Mutating a minibinder against acylphosphatase

An arginine just beyond a glycine-valine-serine loop marks the binding site on this target, an acylphosphatase from Dothideomycetes. The binder, 78 residues long, meets it with two helices. All structures and outcomes here are computational predictions, and none has been measured by experiment.

Target: MTSKRISYTVKGEVQGVSFRYYTCKEARKVGVTGFVTNASDGTVQGEAQGDENAIEDFLHYLHKGPSAASVTGVEQSDMATKADENGFSQK

Starting binder: ESRQERYARRFIKQIKELIKNADELSKEDVELLLDNIPDYEDFAKSLIEVSKLSKKNKKDLKINIKKLKKVLKAIIAQ

The two are predicted to dock like this:
Amino acid sequence: MTSKRISYTVKGEVQGVSFRYYTCKEARKVGVTGFVTNASDGTVQGEAQGDENAIEDFLHYLHKGPSAASVTGVEQSDMATKADENGFSQK
Amino acid sequence: ESRQERYARRFIKQIKELIKNADELSKEDVELLLDNIPDYEDFAKSLIEVSKLSKKNKKDLKINIKKLKKVLKAIIAQ
Repeated sequence: MTSKRISYTVKGEVQGVSFRYYTCKEARKVGVTGFVTNASDGTVQGEAQGDENAIEDFLHYLHKGPSAASVTGVEQSDMATKADENGFSQK
Repeated sequence: ESRQERYARRFIKQIKELIKNADELSKEDVELLLDNIPDYEDFAKSLIEVSKLSKKNKKDLKINIKKLKKVLKAIIAQ
């Protein structure tokens, strides 16, 4: 099992542009579990877990974002995996 | 054009595209978008209250969020 879990923070003009909606769609497409939320500081934050290739694909998406967004940076940190997590939710 | 005006214009465009393509949304997509509606309403209210936007963009925000909400609710009711 080569699962990896990250926490992430997406910076830029990223709230109010359906970032959470499109992030959930991309997570399902690439096969990561976790969640996405709008933070009070204006960033989009969350956690994602999956195999290394899926996490890489997910991070590539976060750097682009949906067409209406203007992403200026993505920060990430490794964290412990969670057992028995299913799906990707917006919070 | 200010950053807030550009931000609003991008948001309005995205909402319009969701409305235009609504018949292609799955029920799961519609449920995800309905969960976002309160955030869209709060974001639009914040932008409108700071009075940084043109009258056109203020009106477009209100109209298109309301229309999206109606369209999404109609799909769920089917």

Mutations are in the binder, and each mutant is compared with the parent, the best design so far.

Q: What does R3Y/Q14M do in helix 1?

A: It ranks lower, with no reliable placement on the target. R3 only grazed target E13, but Q14 hydrogen-bonded to the target's V17/S18 backbone. Methionine lacks the amide for this, a plausible cause.

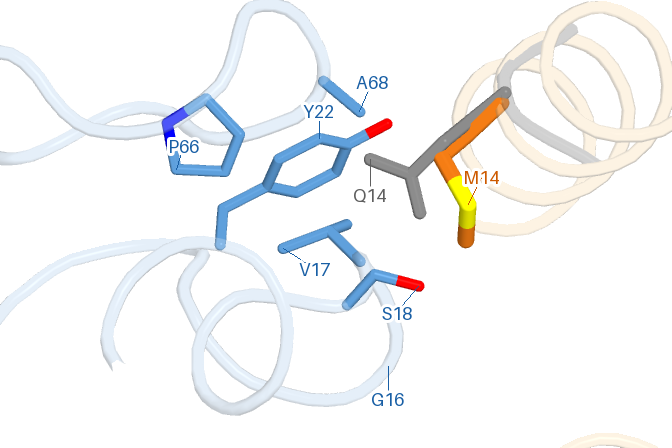
Q14M near target V17 and S18, with the old side chain gray, the new orange and target residues blue. Dashes in these pictures mark polar contacts in a single prediction; the discussion ignores those that don't recur across predictions.

Q: How does R10E/F11Y, also in helix 1, fare?

A: The pair is computed to be unfavorable, and docking becomes uncertain. R10 formed a salt bridge with target E13, which glutamate would repel. Tyrosine adds a hydroxyl where F11 lay against target G16.

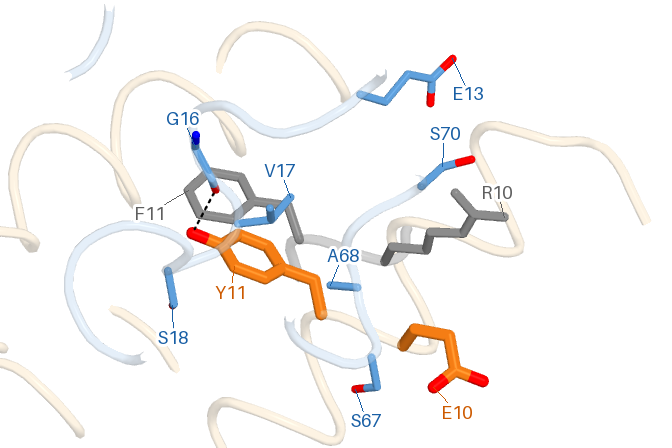
R10E and F11Y near target E13, G16 and A68.

Q: What about R10T/F11Y/L32I/D39A, spanning both helices?

A: A much weaker binder is expected, with no trustworthy pose. Threonine and alanine cannot keep the salt bridges to target E13 and R20, and isoleucine reshapes a side chain that rested on target Y21 and Q90. Blame cannot be divided.

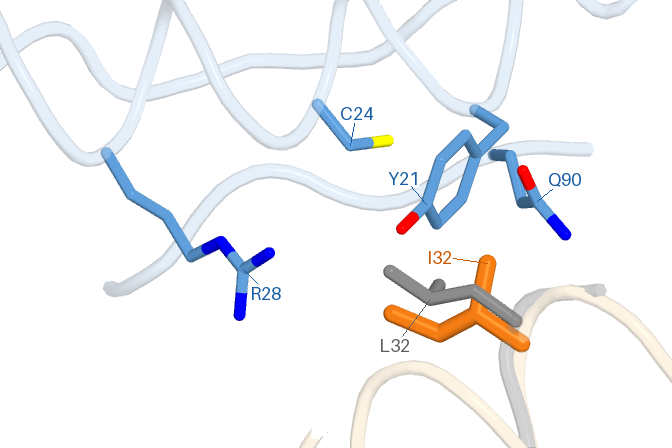
L32I near target Y21 and Q90, with the mutant laid onto the parent's pose.

Q: How does Y7S/F11Y/Q14T/E28Q compare?

A: It ranks lower and docks ambiguously. Serine and threonine are probably too short to reach the target backbone at V14/Q15 and V17/S18, as Y7 and Q14 did. E28Q also removes the charge paired with target R28.

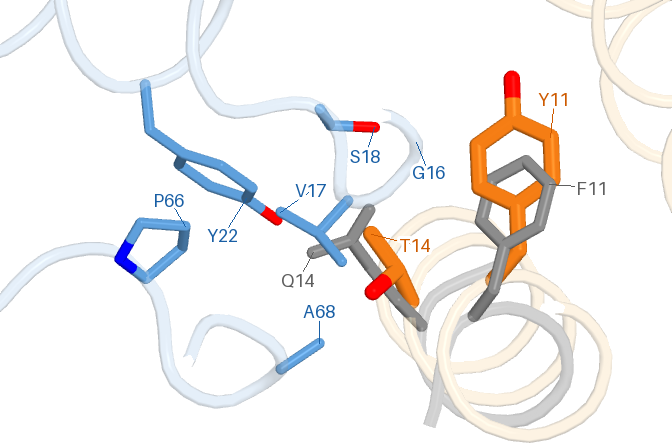
Q14T and F11Y near target G16, V17 and S18.

Q: What happens with R10Q alone?

A: It is computed to be unfavorable, leaving the pose unsettled. R10 touched target A68 and paired with E13. Glutamine is shorter and neutral, which suggests that this parent relies on arginine's reach or charge.

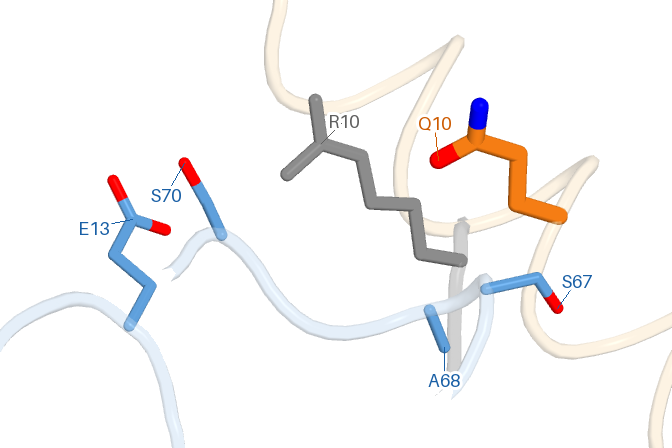
R10Q near target E13 and A68.

Q: And D39E, in helix 2?

A: It ranks about level, so the parent stays. The longer acid keeps the salt bridge to target R20 and adds a hydrogen bond to target N38, without evident benefit.

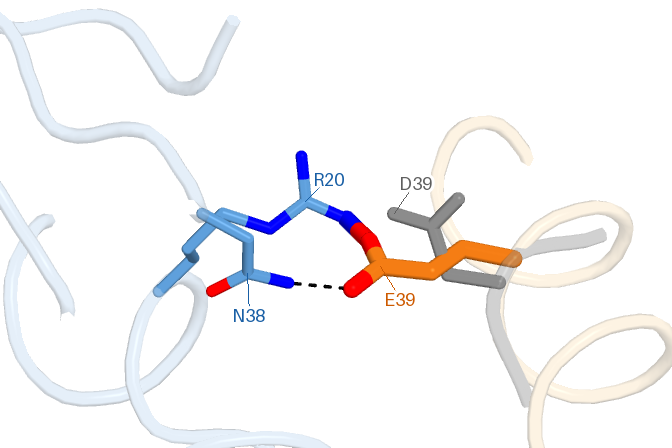
D39E near target R20 and N38.

Q: What does Y40E do next door?

A: This mutant is expected to be a much stronger binder and becomes the parent. Tyrosine touched and hydrogen-bonded to target S18. Glutamate lies against target G16 and bonds to the V17/S18 backbone. Backbone NH groups suit a carboxylate, the likely source of the gain.

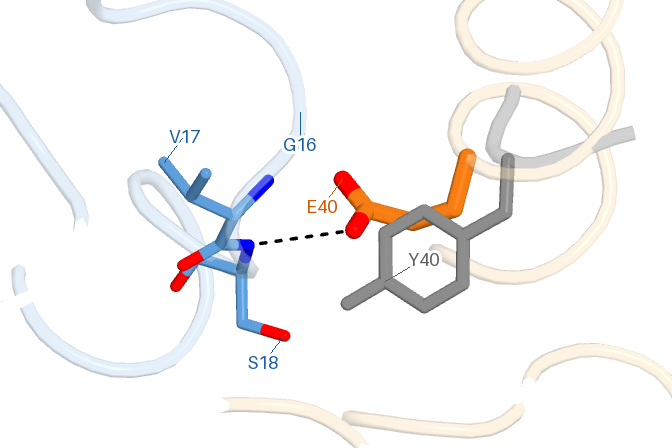
Y40E near target G16, V17 and S18.

Q: How does R3D/R10K/Q14S/E40V fare?

A: It ranks far lower. Positions 3 and 10 lose their salt bridges to target E13, although lysine finds target S70. Serine barely reaches the loop that Q14 held, and valine forfeits E40's backbone bonds. Any of these losses could contribute.

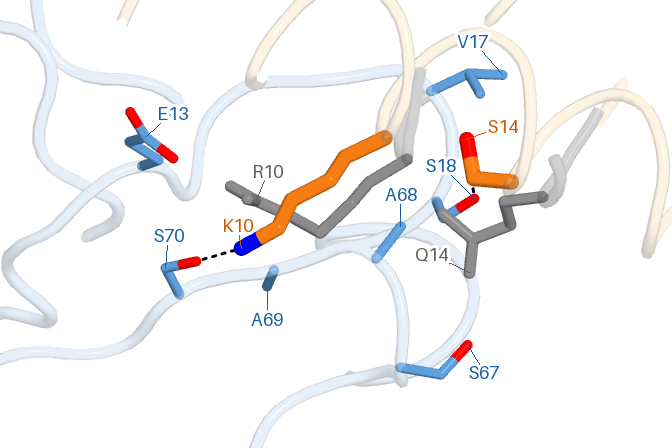
Q14S and R10K near target E13, V17, A68 and S70.

Q: What comes of Q14L/L32Y?

A: The pair is computed to be strongly unfavorable, with no dependable pose. Leucine cannot make Q14's hydrogen bond to target V17, and tyrosine may crowd the space L32 filled among target Y21, C24, R28 and Q90.

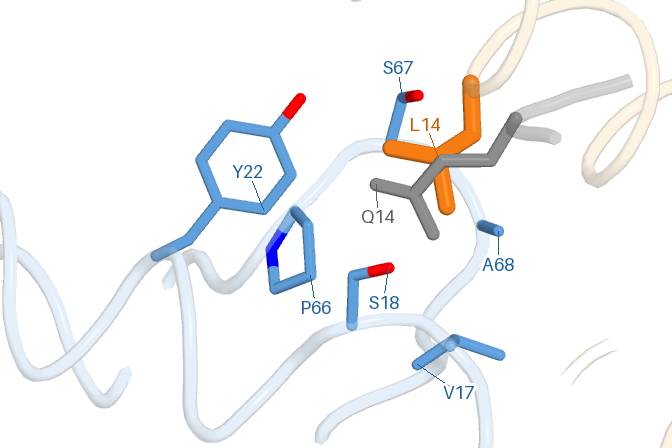
Q14L near target V17, S18 and A68.

Q: What about F11L/D39E?

A: It ranks higher, and both mutations carry forward. L11 keeps phenylalanine's contact with target V17 but leaves G16, while E39 holds target R20 and adds N38. Binder Q14 gains hydrogen bonds to target S67 and A68. D39E was neutral earlier, hinting at leucine's role, but the parent was different then.

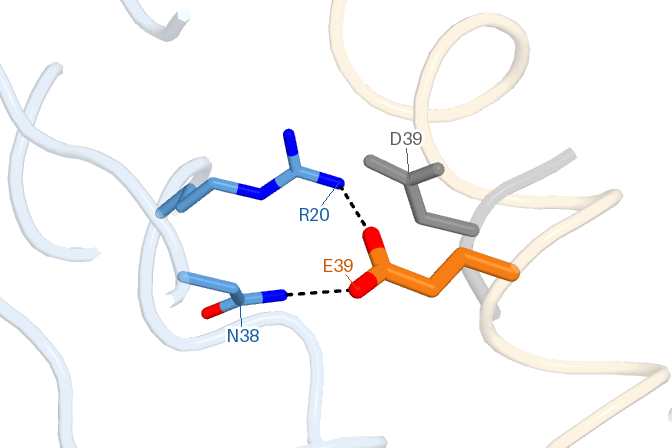
D39E near target R20 and N38.

Q: How does L11Q/E17S/L33M/F43L compare?

A: The expectation is a much weaker binder. Q11 adds a bond to target G16's backbone, M33 and L43 keep their predecessors' partners, and binder position 17 stays out of contact. Binder Q14 loses its bonds to target S67 and A68, perhaps because a polar residue at 11 shifts the helix.

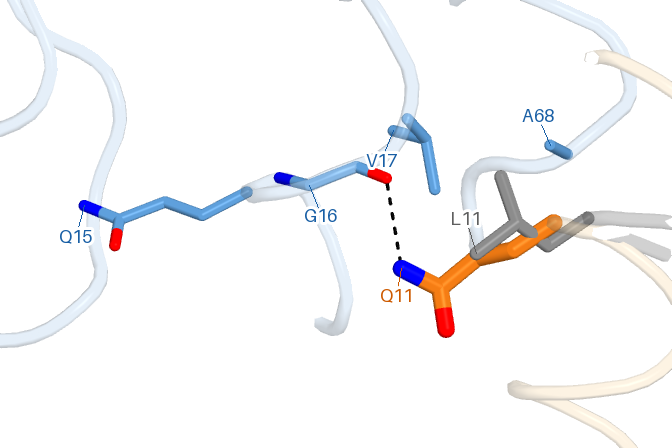
L11Q near target G16 and V17.

Q: What does Y7R/S51G do?

A: Its computed effect is neutral, and the parent stays. Arginine trades tyrosine's contacts with target Q15 and V17 for a salt bridge to E13, while binder R10 loses its own, so the changes may cancel. Position 51 sits in a loop with no lasting target contact.

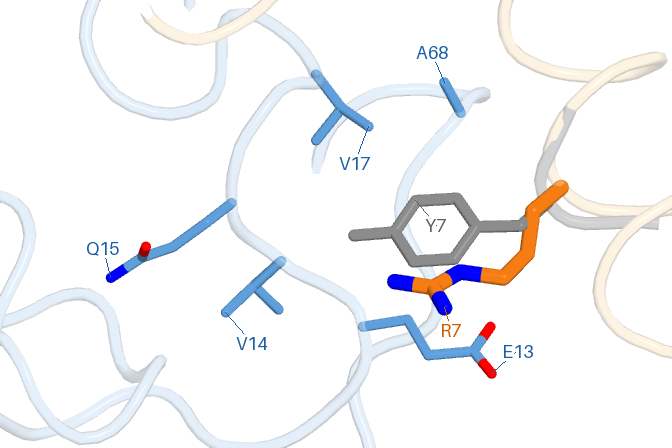
Y7R near target E13, Q15 and V17.

Q: And Y7R/E28D/E39Q/F43L?

A: This set is computed to be favorable and becomes the parent. R7 takes over target E13 from R10, D28 still pairs with target R28, and L43 still covers target G16. Q39 only hydrogen-bonds to target R20, but binder D35 now supplies the salt bridge. No single mutation can be credited.

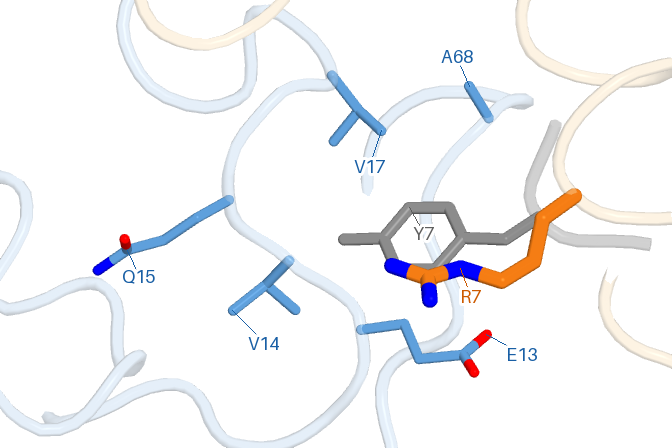
Y7R near target E13, Q15 and V17.

Q: What is the effect of R10L/D29N?

A: The ranking barely moves, and neither is kept. Leucine touches target A68 as arginine did; with R7 serving target E13, the charge at 10 now seems dispensable. N29 stays on target Y21, and losing the salt bridges at target K25 and R28 has no clear net cost.

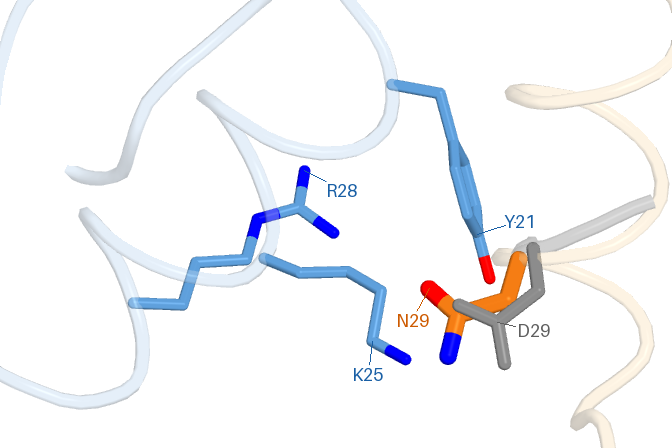
D29N near target Y21, K25 and R28.

Q: How does L43I, in helix 2, fare?

A: It ranks far lower. Leucine rested on target G16, which isoleucine scarcely touches, and binder R7 and D28 lose their salt bridges. Glycine exposes a flat patch of backbone, which phenylalanine and leucine may cover better than a beta-branched side chain.

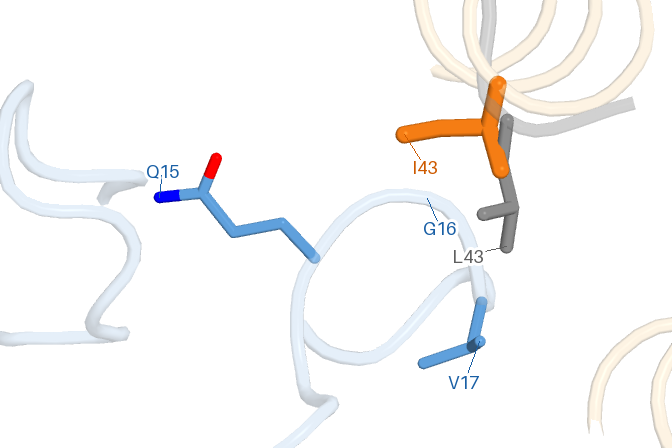
L43I near target Q15 and G16.

Q: What does R7N/Q14H do?

A: A much weaker binder is expected. Asparagine hardly reaches target E13, though binder R10 resumes that salt bridge. Histidine keeps the bond to target V17 and adds S18, but loses glutamine's bonds to S67 and A68. Both mutations may contribute.

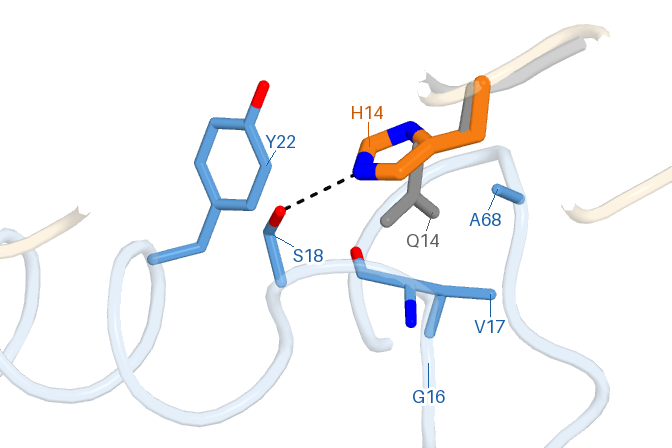
Q14H near target V17, S18 and A68, with the parent laid onto the mutant's pose.

The best design carries Y7R/F11L/E28D/D39Q/Y40E/F43L. It ranks far higher than the start, with a confidently predicted interface.

Final binder: ESRQERRARRLIKQIKELIKNADELSKDDVELLLDNIPQEEDLAKSLIEVSKLSKKNKKDLKINIKKLKKVLKAIIAQ

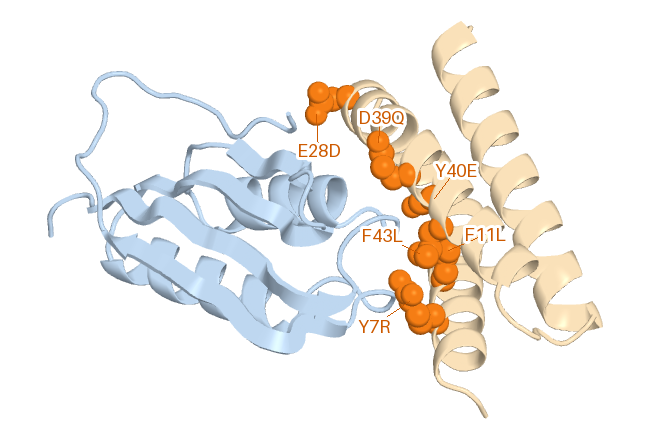
The final complex, with the target pale blue, the binder pale orange and side chains changed from the start as orange spheres.

The predictions favor polar groups at the target's G16–S18 loop. Glutamate at binder position 40 gives the clearest gain, and in the final model it bonds to target S18. Glutamine at 14 links that loop to target S67 and A68; every mutant replacing it ranks lower, though each carries other mutations too.

Around these, the models favor leucine at binder position 11 against target V17 and A68, at 32 and 33 against Y21, and at 43 over G16. Target E13 suits a nearby arginine, from position 7 or 10, joined by binder R3. Target R20 suits an acid at 35 or 39, while the salt bridges to target K25 and R28 look less important.

The predictions argue against isoleucine at 43, against removing R10 when position 7 cannot take over its salt bridge and, less certainly, against glutamine or tyrosine at 11 and the loss of Q14 or E40.